The starting design is a 94-residue minibinder that sets three helices against a mostly helical face of its target, an OmpR/PhoB-type domain-containing protein from Chloroflexota.

Target: MTKVNAENALSLNHDLFQIQFKGKPLDLTPREYDLLAVLIQETQRVVGRAELLRRVWGDGKALVRVVDTYICRLRAKLQDAGHPGISVARKRGYRLIATKDEP

Starting design: DLRRELREAIDGLDLSPALKRDFRDLLFGYGRLLREIFGDNEEDVREFAEATAAVIAEEAGKRDDPDFAAAARRVVRLFERAVIDDDFEAFFAQ

Folding the sequences together gives this model.
């Protein structure tokens, strides 16, 4: 199933565990895929670190700052692909930056 | 200098070349983003450093290797010093 979000121009295929920007697959690790998938679902709000940790790493004992490490890596991959990336709401969390998808 | 020490420490890790590149990019290439995340909070920097050492060990498949864990911790302590001691701004300038 493929989902395109007009605010961030990303298409997600859950069957292939693949996310594309402008038709080109992003080279994501499993954790990077899971993290970006959450951000795609939540484009209308800032998502906090604790929520991201729980939704991607589960209710285990992973350090909450692991989210920051993966956000940095994910943002770099998005920007290398031409996407504007992820905005930081300092002390609150993260949100995908909106973009216009040209047909 | 601190930049050379950090680069040498990363290069000395028992990691694939691809992972070494990823962690060099993280620790050298995104300092301005990391400043946005931490602000001036030294405890946040220390927590990030600890988490990053755990990520390095996990990505390498060496979580249970104490010698590797010590090497990874040395890398992140060098990064922590650079961020806190403020010479890193010139370091990330492009």
């Amino acid at each position: 199933m493929t989902k395109v979000n007009a605010e961030n121009a990303l298409s997600l295929n859950h069957d292939l565990f693949q996310i594309q920007f402008k038709g080109k697959p992003l080279d994501l690790t499993p954790r990077e895929y899971d993290l970006l998938a959450v951000l795609i679902q939540e484009t209308q709000r800032v998502v906090g670190r604790a929520e991201l940790l729980r939704r991607v790493w589960g209710d285990g004992k992973a350090l909450v700052r692991v989210v920051d490490t993966y956000i940095c890596r994910l943002r770099a991959k998005l920007q290398d692909a031409g996407h504007p990336g992820i905005s930081v709401a300092r002390k609150r969390g993260y949100r995908l930056i909106a973009t216009k998808d040209e047909p | 200098d601190l930049r050379r020490e950090l680069r040498e420490a990363i290069d000395g890790l028992d990691l694939s070349p691809a992972l070494k590149r990823d962690f060099r990019d993280l620790l050298f290439g995104y300092g301005r983003l990391l400043r946005e995340i931490f602000g001036d909070n030294e405890e946040d920097v220390r927590e990030f450093a600890e988490a990053t050492a755990a990520v390095i060990a996990e990505e390498a498949g060496k979580r249970d290797d104490p010698d590797f864990a010590a090497a990874a911790r040395r890398v992140v302590r060098l990064f922590e010093r650079a961020v806190i001691d403020d010479d890193f701004e010139a370091f990330f300038a492009q």

Binder residues L26, L33, L34, I37 and F48 form a nonpolar patch around target T69 and C72, while binder A51 and V55 cover target V66. Acidic binder side chains pair with target R65, R73 and R75. All structures and outcomes here come from computation, and none has been checked by experiment.

Each design makes replacements in the reference, the best binder so far, and is compared with it.

## Design 1: L26V

Binder L26, in helix 2, rests against target T69. What does the shorter side chain of L26V do?

Prediction: Predicted affinity falls. Valine touches target T69, C72 and R73, so lost neighbours do not explain the result. Its lower preference for helices may contribute.

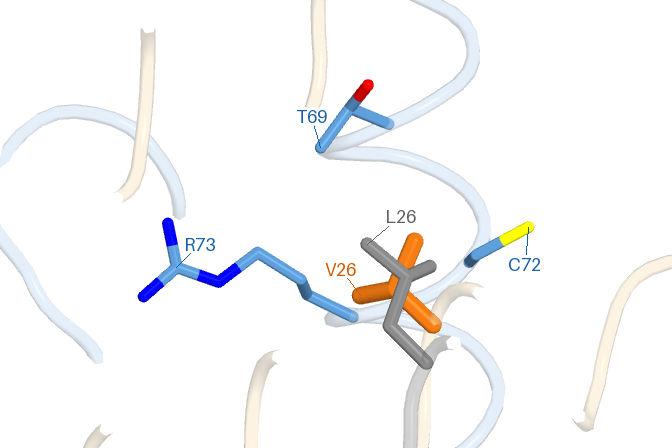
L26V, with the old side chain gray, the new one orange, and target T69, C72 and R73 blue. Here and below, any dashes link polar atoms that lie close in one sampled model; a bond that most other predictions lack is treated as absent in the text.

## Design 2: E59S

In helix 4, binder E59 forms a hydrogen bond to target Y70 and a salt bridge with target R73. How does E59S fare?

Prediction: It is a far poorer predicted binder, with no reliable placement on the target. Serine is short and neutral, so the missing attraction to arginine is a likely cause.

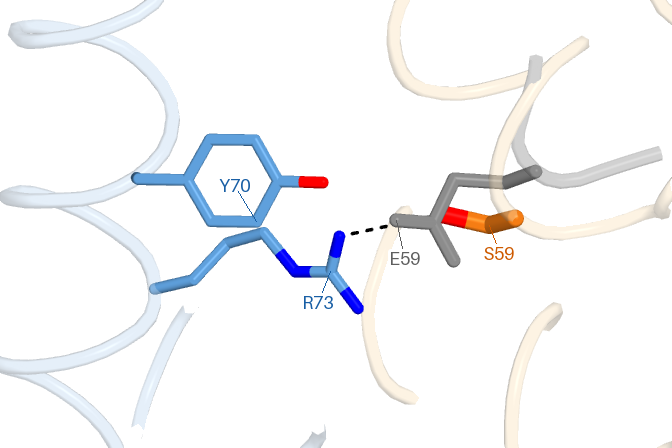
E59S beside target Y70 and R73.

## Design 3: Y30Q

Binder Y30, in helix 2, lies against target A76. What happens when Y30Q trades its ring for a flexible amide?

Prediction: Predicted affinity rises, and this becomes the reference. Q30 contacts target C72, R75 and A76, with a hydrogen bond to R75 that may explain part of the gain. Elsewhere, binder F23 meets target R73, and binder D22 pairs with target K77 while approaching the like charge of target E32.

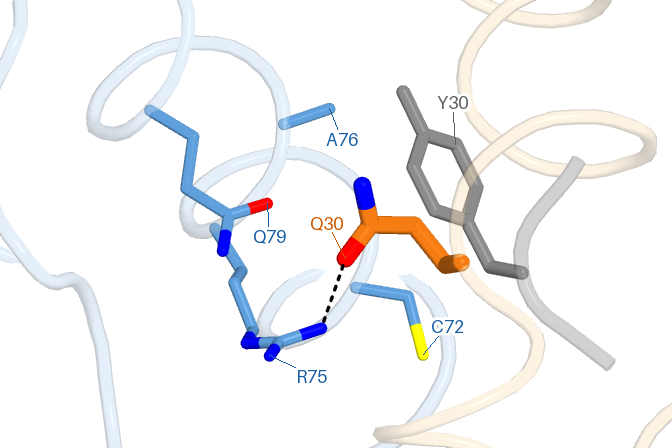
Y30Q with target C72, R75, A76 and Q79.

## Design 4: L26F

Binder L26 now sits against target C72 and R73. How does the aromatic replacement L26F compare?

Prediction: The predicted effect is strongly negative, and the complex has no dependable arrangement. Since valine also did worse, this position probably suits the particular size and shape of leucine.

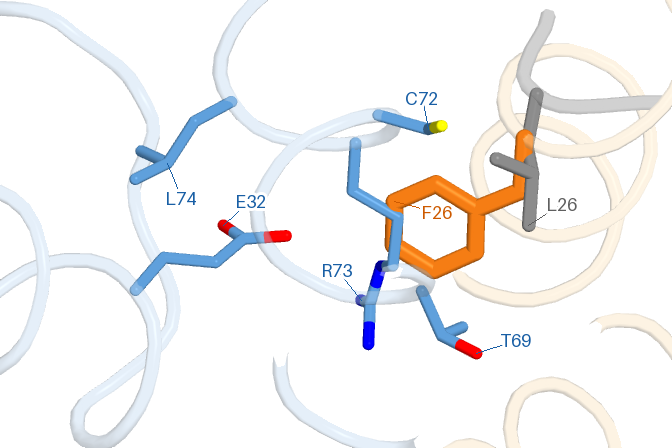
L26F laid onto the earlier pose, near target T69, C72 and R73.

## Design 5: D22S+E36Q

Binder D22, in helix 2, pairs with target R73 and K77 near target E32. Binder E36, in helix 3, touches target V88. What follows when D22S+E36Q neutralizes both?

Prediction: Predicted affinity falls sharply, leaving the binding geometry uncertain. Weaker attraction to a basic surface is plausible, but neither replacement can be singled out.

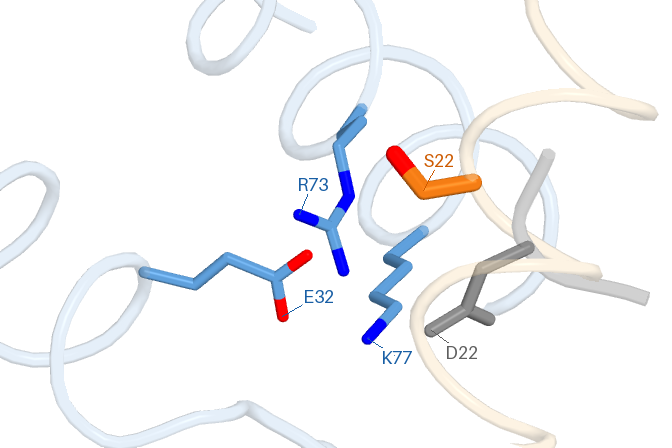
D22S superimposed on the earlier pose, with target E32, R73 and K77.

## Design 6: T52D

Binder T52, in helix 4, nestles against target T69 and hydrogen-bonds to it. What is the effect of T52D?

Prediction: This is a much poorer predicted binder, without a settled position on the target. Aspartate lacks threonine's hydroxyl and methyl groups, and its charge is probably costly to bury.

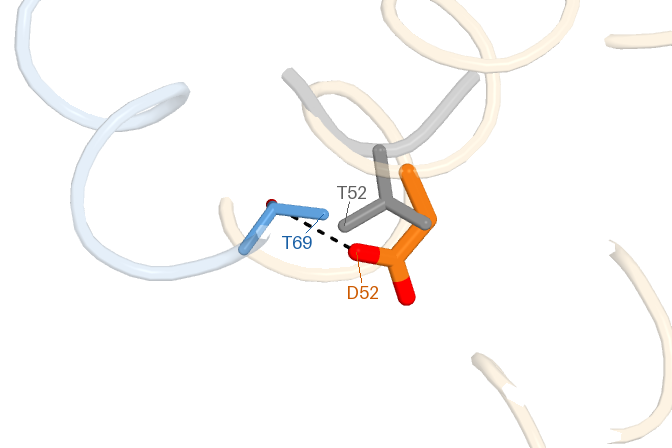
T52D next to target T69.

## Design 7: E36Y

Binder E36 leans on the nonpolar target residue V88. Does E36Y suit that neighbour?

Prediction: Predicted affinity drops steeply, and no trustworthy complex emerges. The ring may be too bulky, or the negative charge may matter, which would also fit design 5.

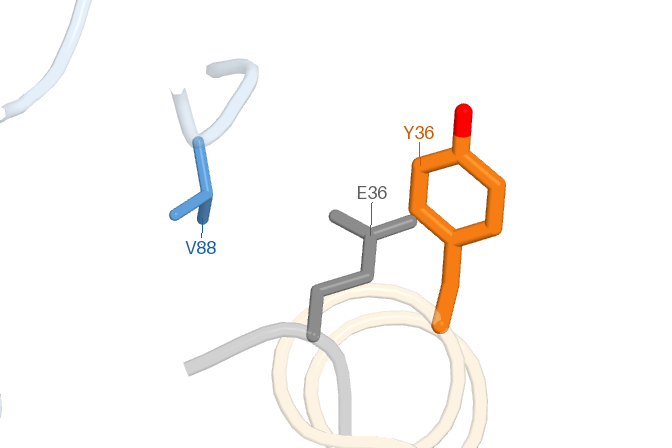
E36Y laid onto the earlier pose, beside target V88.

## Design 8: Q30D

Binder Q30 touches target C72 and A76 and hydrogen-bonds to target R75. What does an acid do here, as Q30D?

Prediction: The predicted effect is large and negative, with the binder's placement unresolved. Despite the nearby arginine, aspartate may be too short to reproduce glutamine's contacts, and it is less favourable in helices.

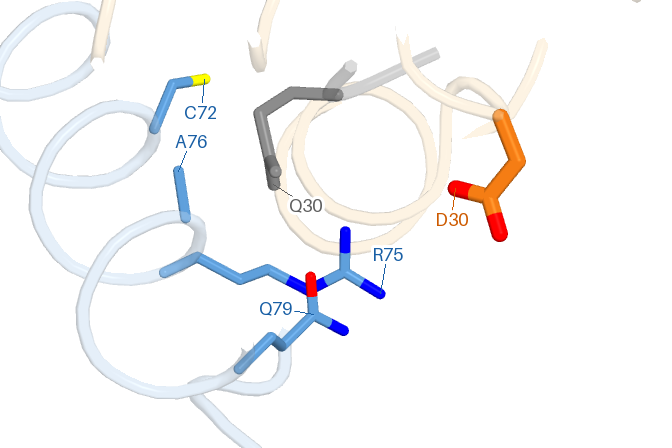
Q30D overlaid on the earlier pose, with target C72, R75, A76 and Q79.

## Design 9: I37K

In helix 3, binder I37 contacts target D68 and Y94. How does I37K, which brings a positive charge near that aspartate, turn out?

Prediction: It gives a far poorer predicted binder that cannot be docked with confidence. The site probably needs nonpolar bulk more than a possible salt bridge.

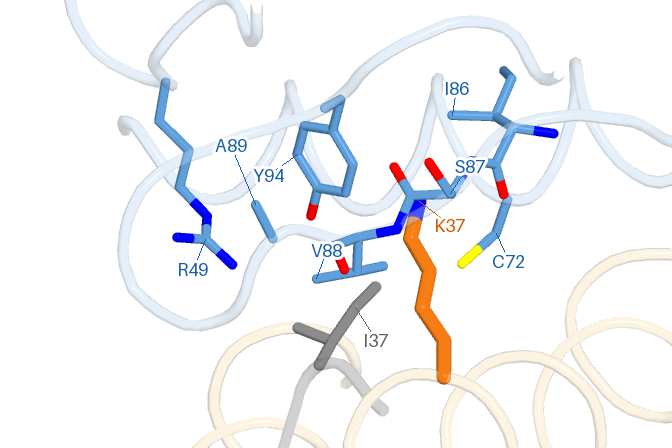
I37K laid onto the earlier pose, among target residues including R49, V88 and Y94.

## Design 10: L33V+F48Y

Binder L33, in helix 3, fits among target I71, C72, R75 and V88. Binder F48, in helix 4, covers target D68 and T69. What comes of L33V+F48Y?

Prediction: Predicted affinity falls a long way, and no clear binding mode remains. Valine could leave a gap, or tyrosine could bury an unpaired hydroxyl; this design cannot separate the two.

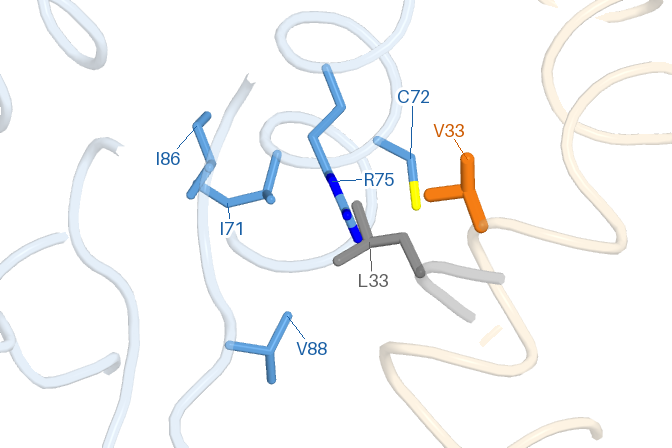
L33V with target I71, C72, R75, I86 and V88.

## Design 11: Q30I+E47Q

Binder Q30 hydrogen-bonds to target R75, while binder E47, in helix 4, forms a salt bridge with target R65. How does Q30I+E47Q perform?

Prediction: The pair has a strongly negative predicted effect, and the binder's orientation is left in doubt. Losing the hydrogen bond, the salt bridge or both could be responsible.

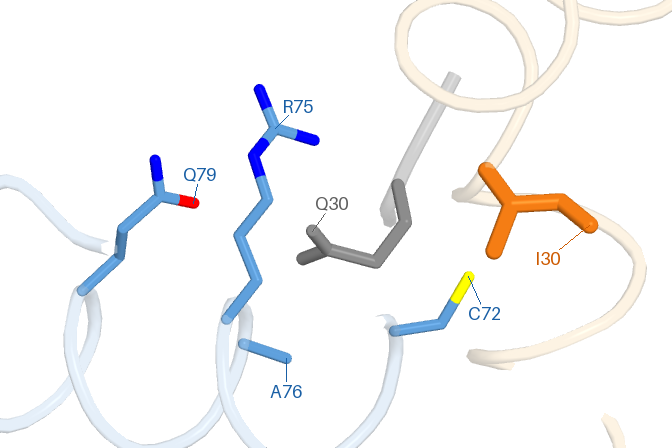
Q30I near target C72, R75, A76 and Q79.

## Design 12: L33F

Binder L33 is surrounded by target I71, C72, R75 and V88. What happens when L33F enlarges it?

Prediction: The result is a better predicted binder and the new reference. F33 keeps those neighbours and reaches target Y94, suggesting that the ring fills this largely nonpolar site more fully. Binder L26 gains contact with target T69, and binder F48 with target C72. Meanwhile, binder D22 parts from target E32 and K77, and binder F23 from target R73.

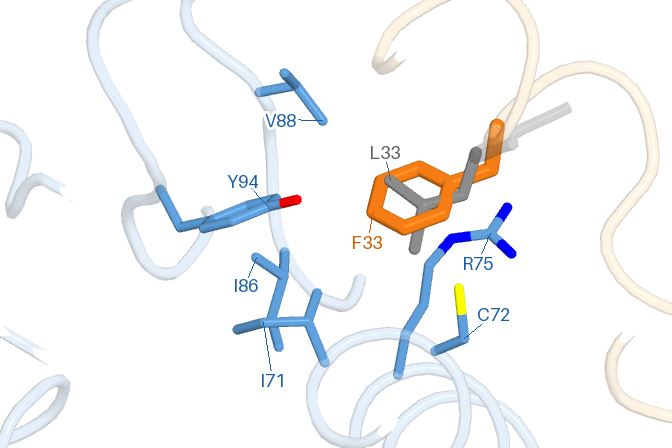
L33F among target I71, C72, R75, V88 and Y94.

## Design 13: E47F

Binder E47 lies along target R65 and pairs with its charge. What does a ring do there, as E47F?

Prediction: Predicted affinity falls. F47 still touches target R65, and binder F33 picks up target I86, but these contacts apparently do not repay the lost salt bridge.

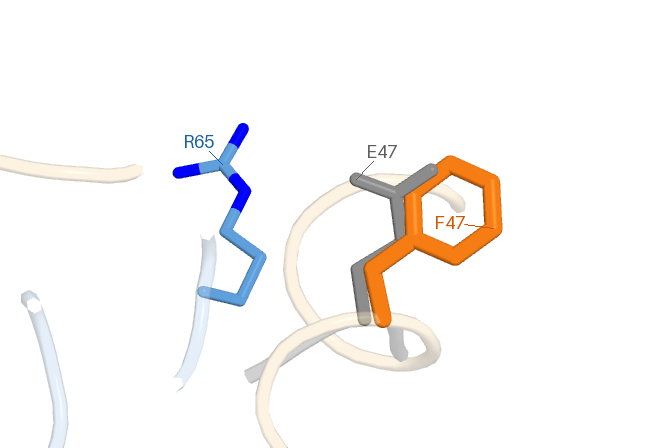
E47F beside target R65.

## Design 14: D22R

Binder D22 makes a salt bridge with target R73. How does the charge reversal D22R fare?

Prediction: It is a much poorer predicted binder. The new arginine sits close to target R73, so repulsion has probably taken the place of attraction.

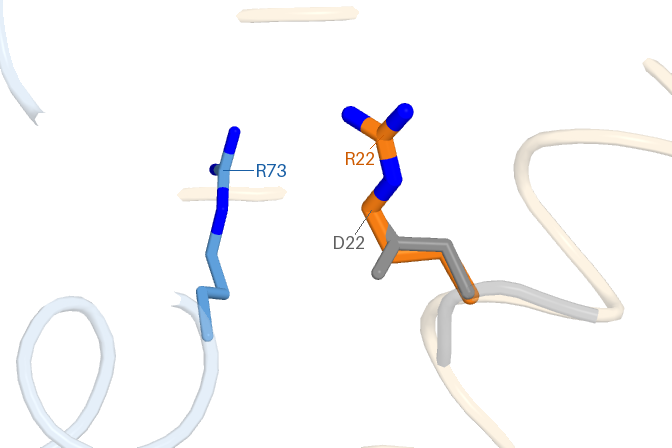
D22R next to target R73.

## Design 15: D44A+E59D

In helix 4, binder D44 forms a salt bridge with target R65, and binder E59 with target R73. What does shortening both through D44A+E59D do?

Prediction: The predicted effect is positive, and both replacements join the reference. A44 only grazes target R65, while D59 keeps the bridge to target R73. Alanine may stabilize the helix, or the shorter acid may hold its partner with less flexibility, but neither can be credited alone.

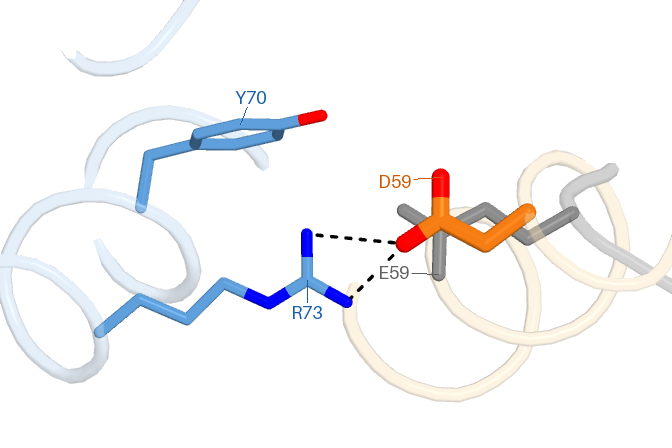
E59D with target Y70 and R73.

## Design 16: D22E

Binder D22 still pairs with target R73. Does the extra length of D22E matter?

Prediction: Predicted affinity is about the same, so the reference keeps D22. Glutamate forms the same bridge, suggesting that charge matters more than length here.

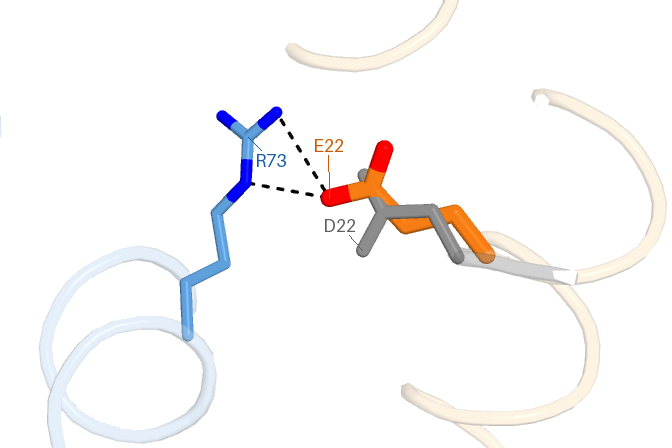
D22E beside target R73.

## Design 17: Q30I+N41W

Binder Q30 now rests only on target C72, and binder N41, in a loop, hardly reaches target R65. What results from Q30I+N41W?

Prediction: Predicted affinity falls sharply. I30 still meets target C72, W41 finds no lasting partner on the target, and binder F38 gains contact with target R65. These contacts do not explain the drop. Q30I also appeared in design 11, but it is never tested alone.

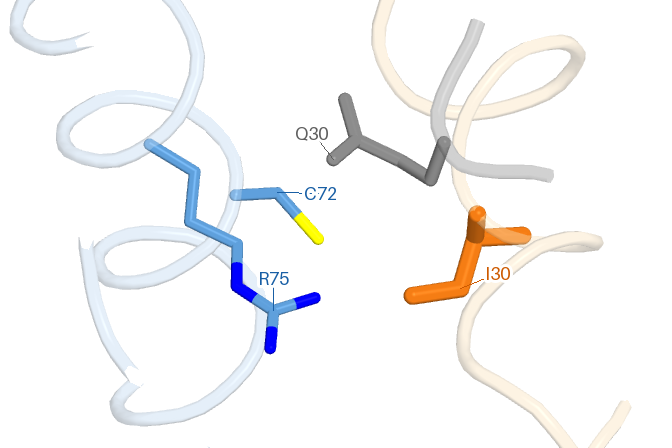
Q30I with target C72 and R75.

## Design 18: N41Y

From its loop, binder N41 just brushes target R65. What does N41Y change?

Prediction: The predicted effect is roughly neutral, and the reference stands. Y41 lies against target K91 and hydrogen-bonds to it, but such a peripheral contact may offer little advantage over contact with water.

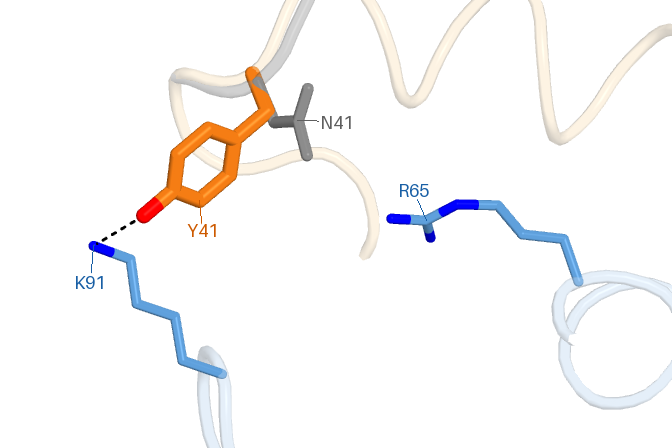
N41Y near target R65 and K91.

## The final design

The best overall is design 15, which carries Y30Q+L33F+D44A+E59D. It is a far better predicted binder than the starting design, and its interface is modelled with confidence.

Final sequence: DLRRELREAIDGLDLSPALKRDFRDLLFGQGRFLREIFGDNEEAVREFAEATAAVIAEDAGKRDDPDFAAAARRVVRLFERAVIDDDFEAFFAQ

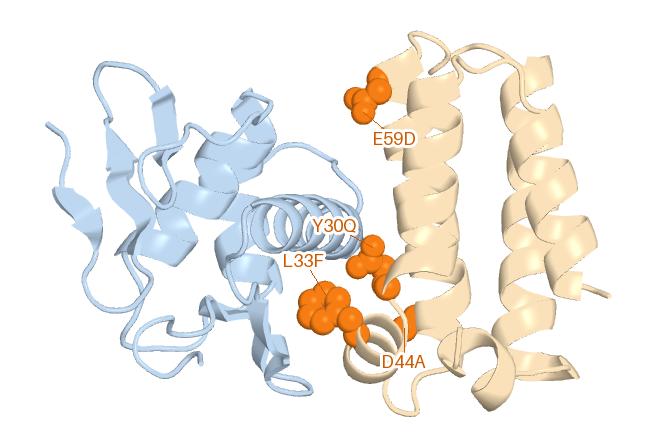
The final complex, with the target pale blue, the binder pale orange and side chains that differ from the start as orange spheres.

## What this target wants

The predictions favor a closely fitted nonpolar centre. Binder F33 sits among target I71, C72, R75 and V88, supported by binder L26, I37 and F48. Binder A51 and V55 cover the area around target V66, and binder T52 supplies a neutral hydrogen bond to target T69. At binder position 30, glutamine does best among the residues tried, although its hydrogen bond to target R75 does not persist.

Around that centre, the predictions favor acids facing arginines: binder positions 22 and 59 toward target R73, where either aspartate or glutamate serves, and binder E47 toward target R65. Binder E36 is also best retained. The acid at binder position 44 is dispensable, at least alongside E59D, and aromatic residues at loop position 41 show no benefit.

The modelled results argue against removing or reversing the other interface acids, resizing binder L26, or introducing charge as in Q30D, I37K and T52D.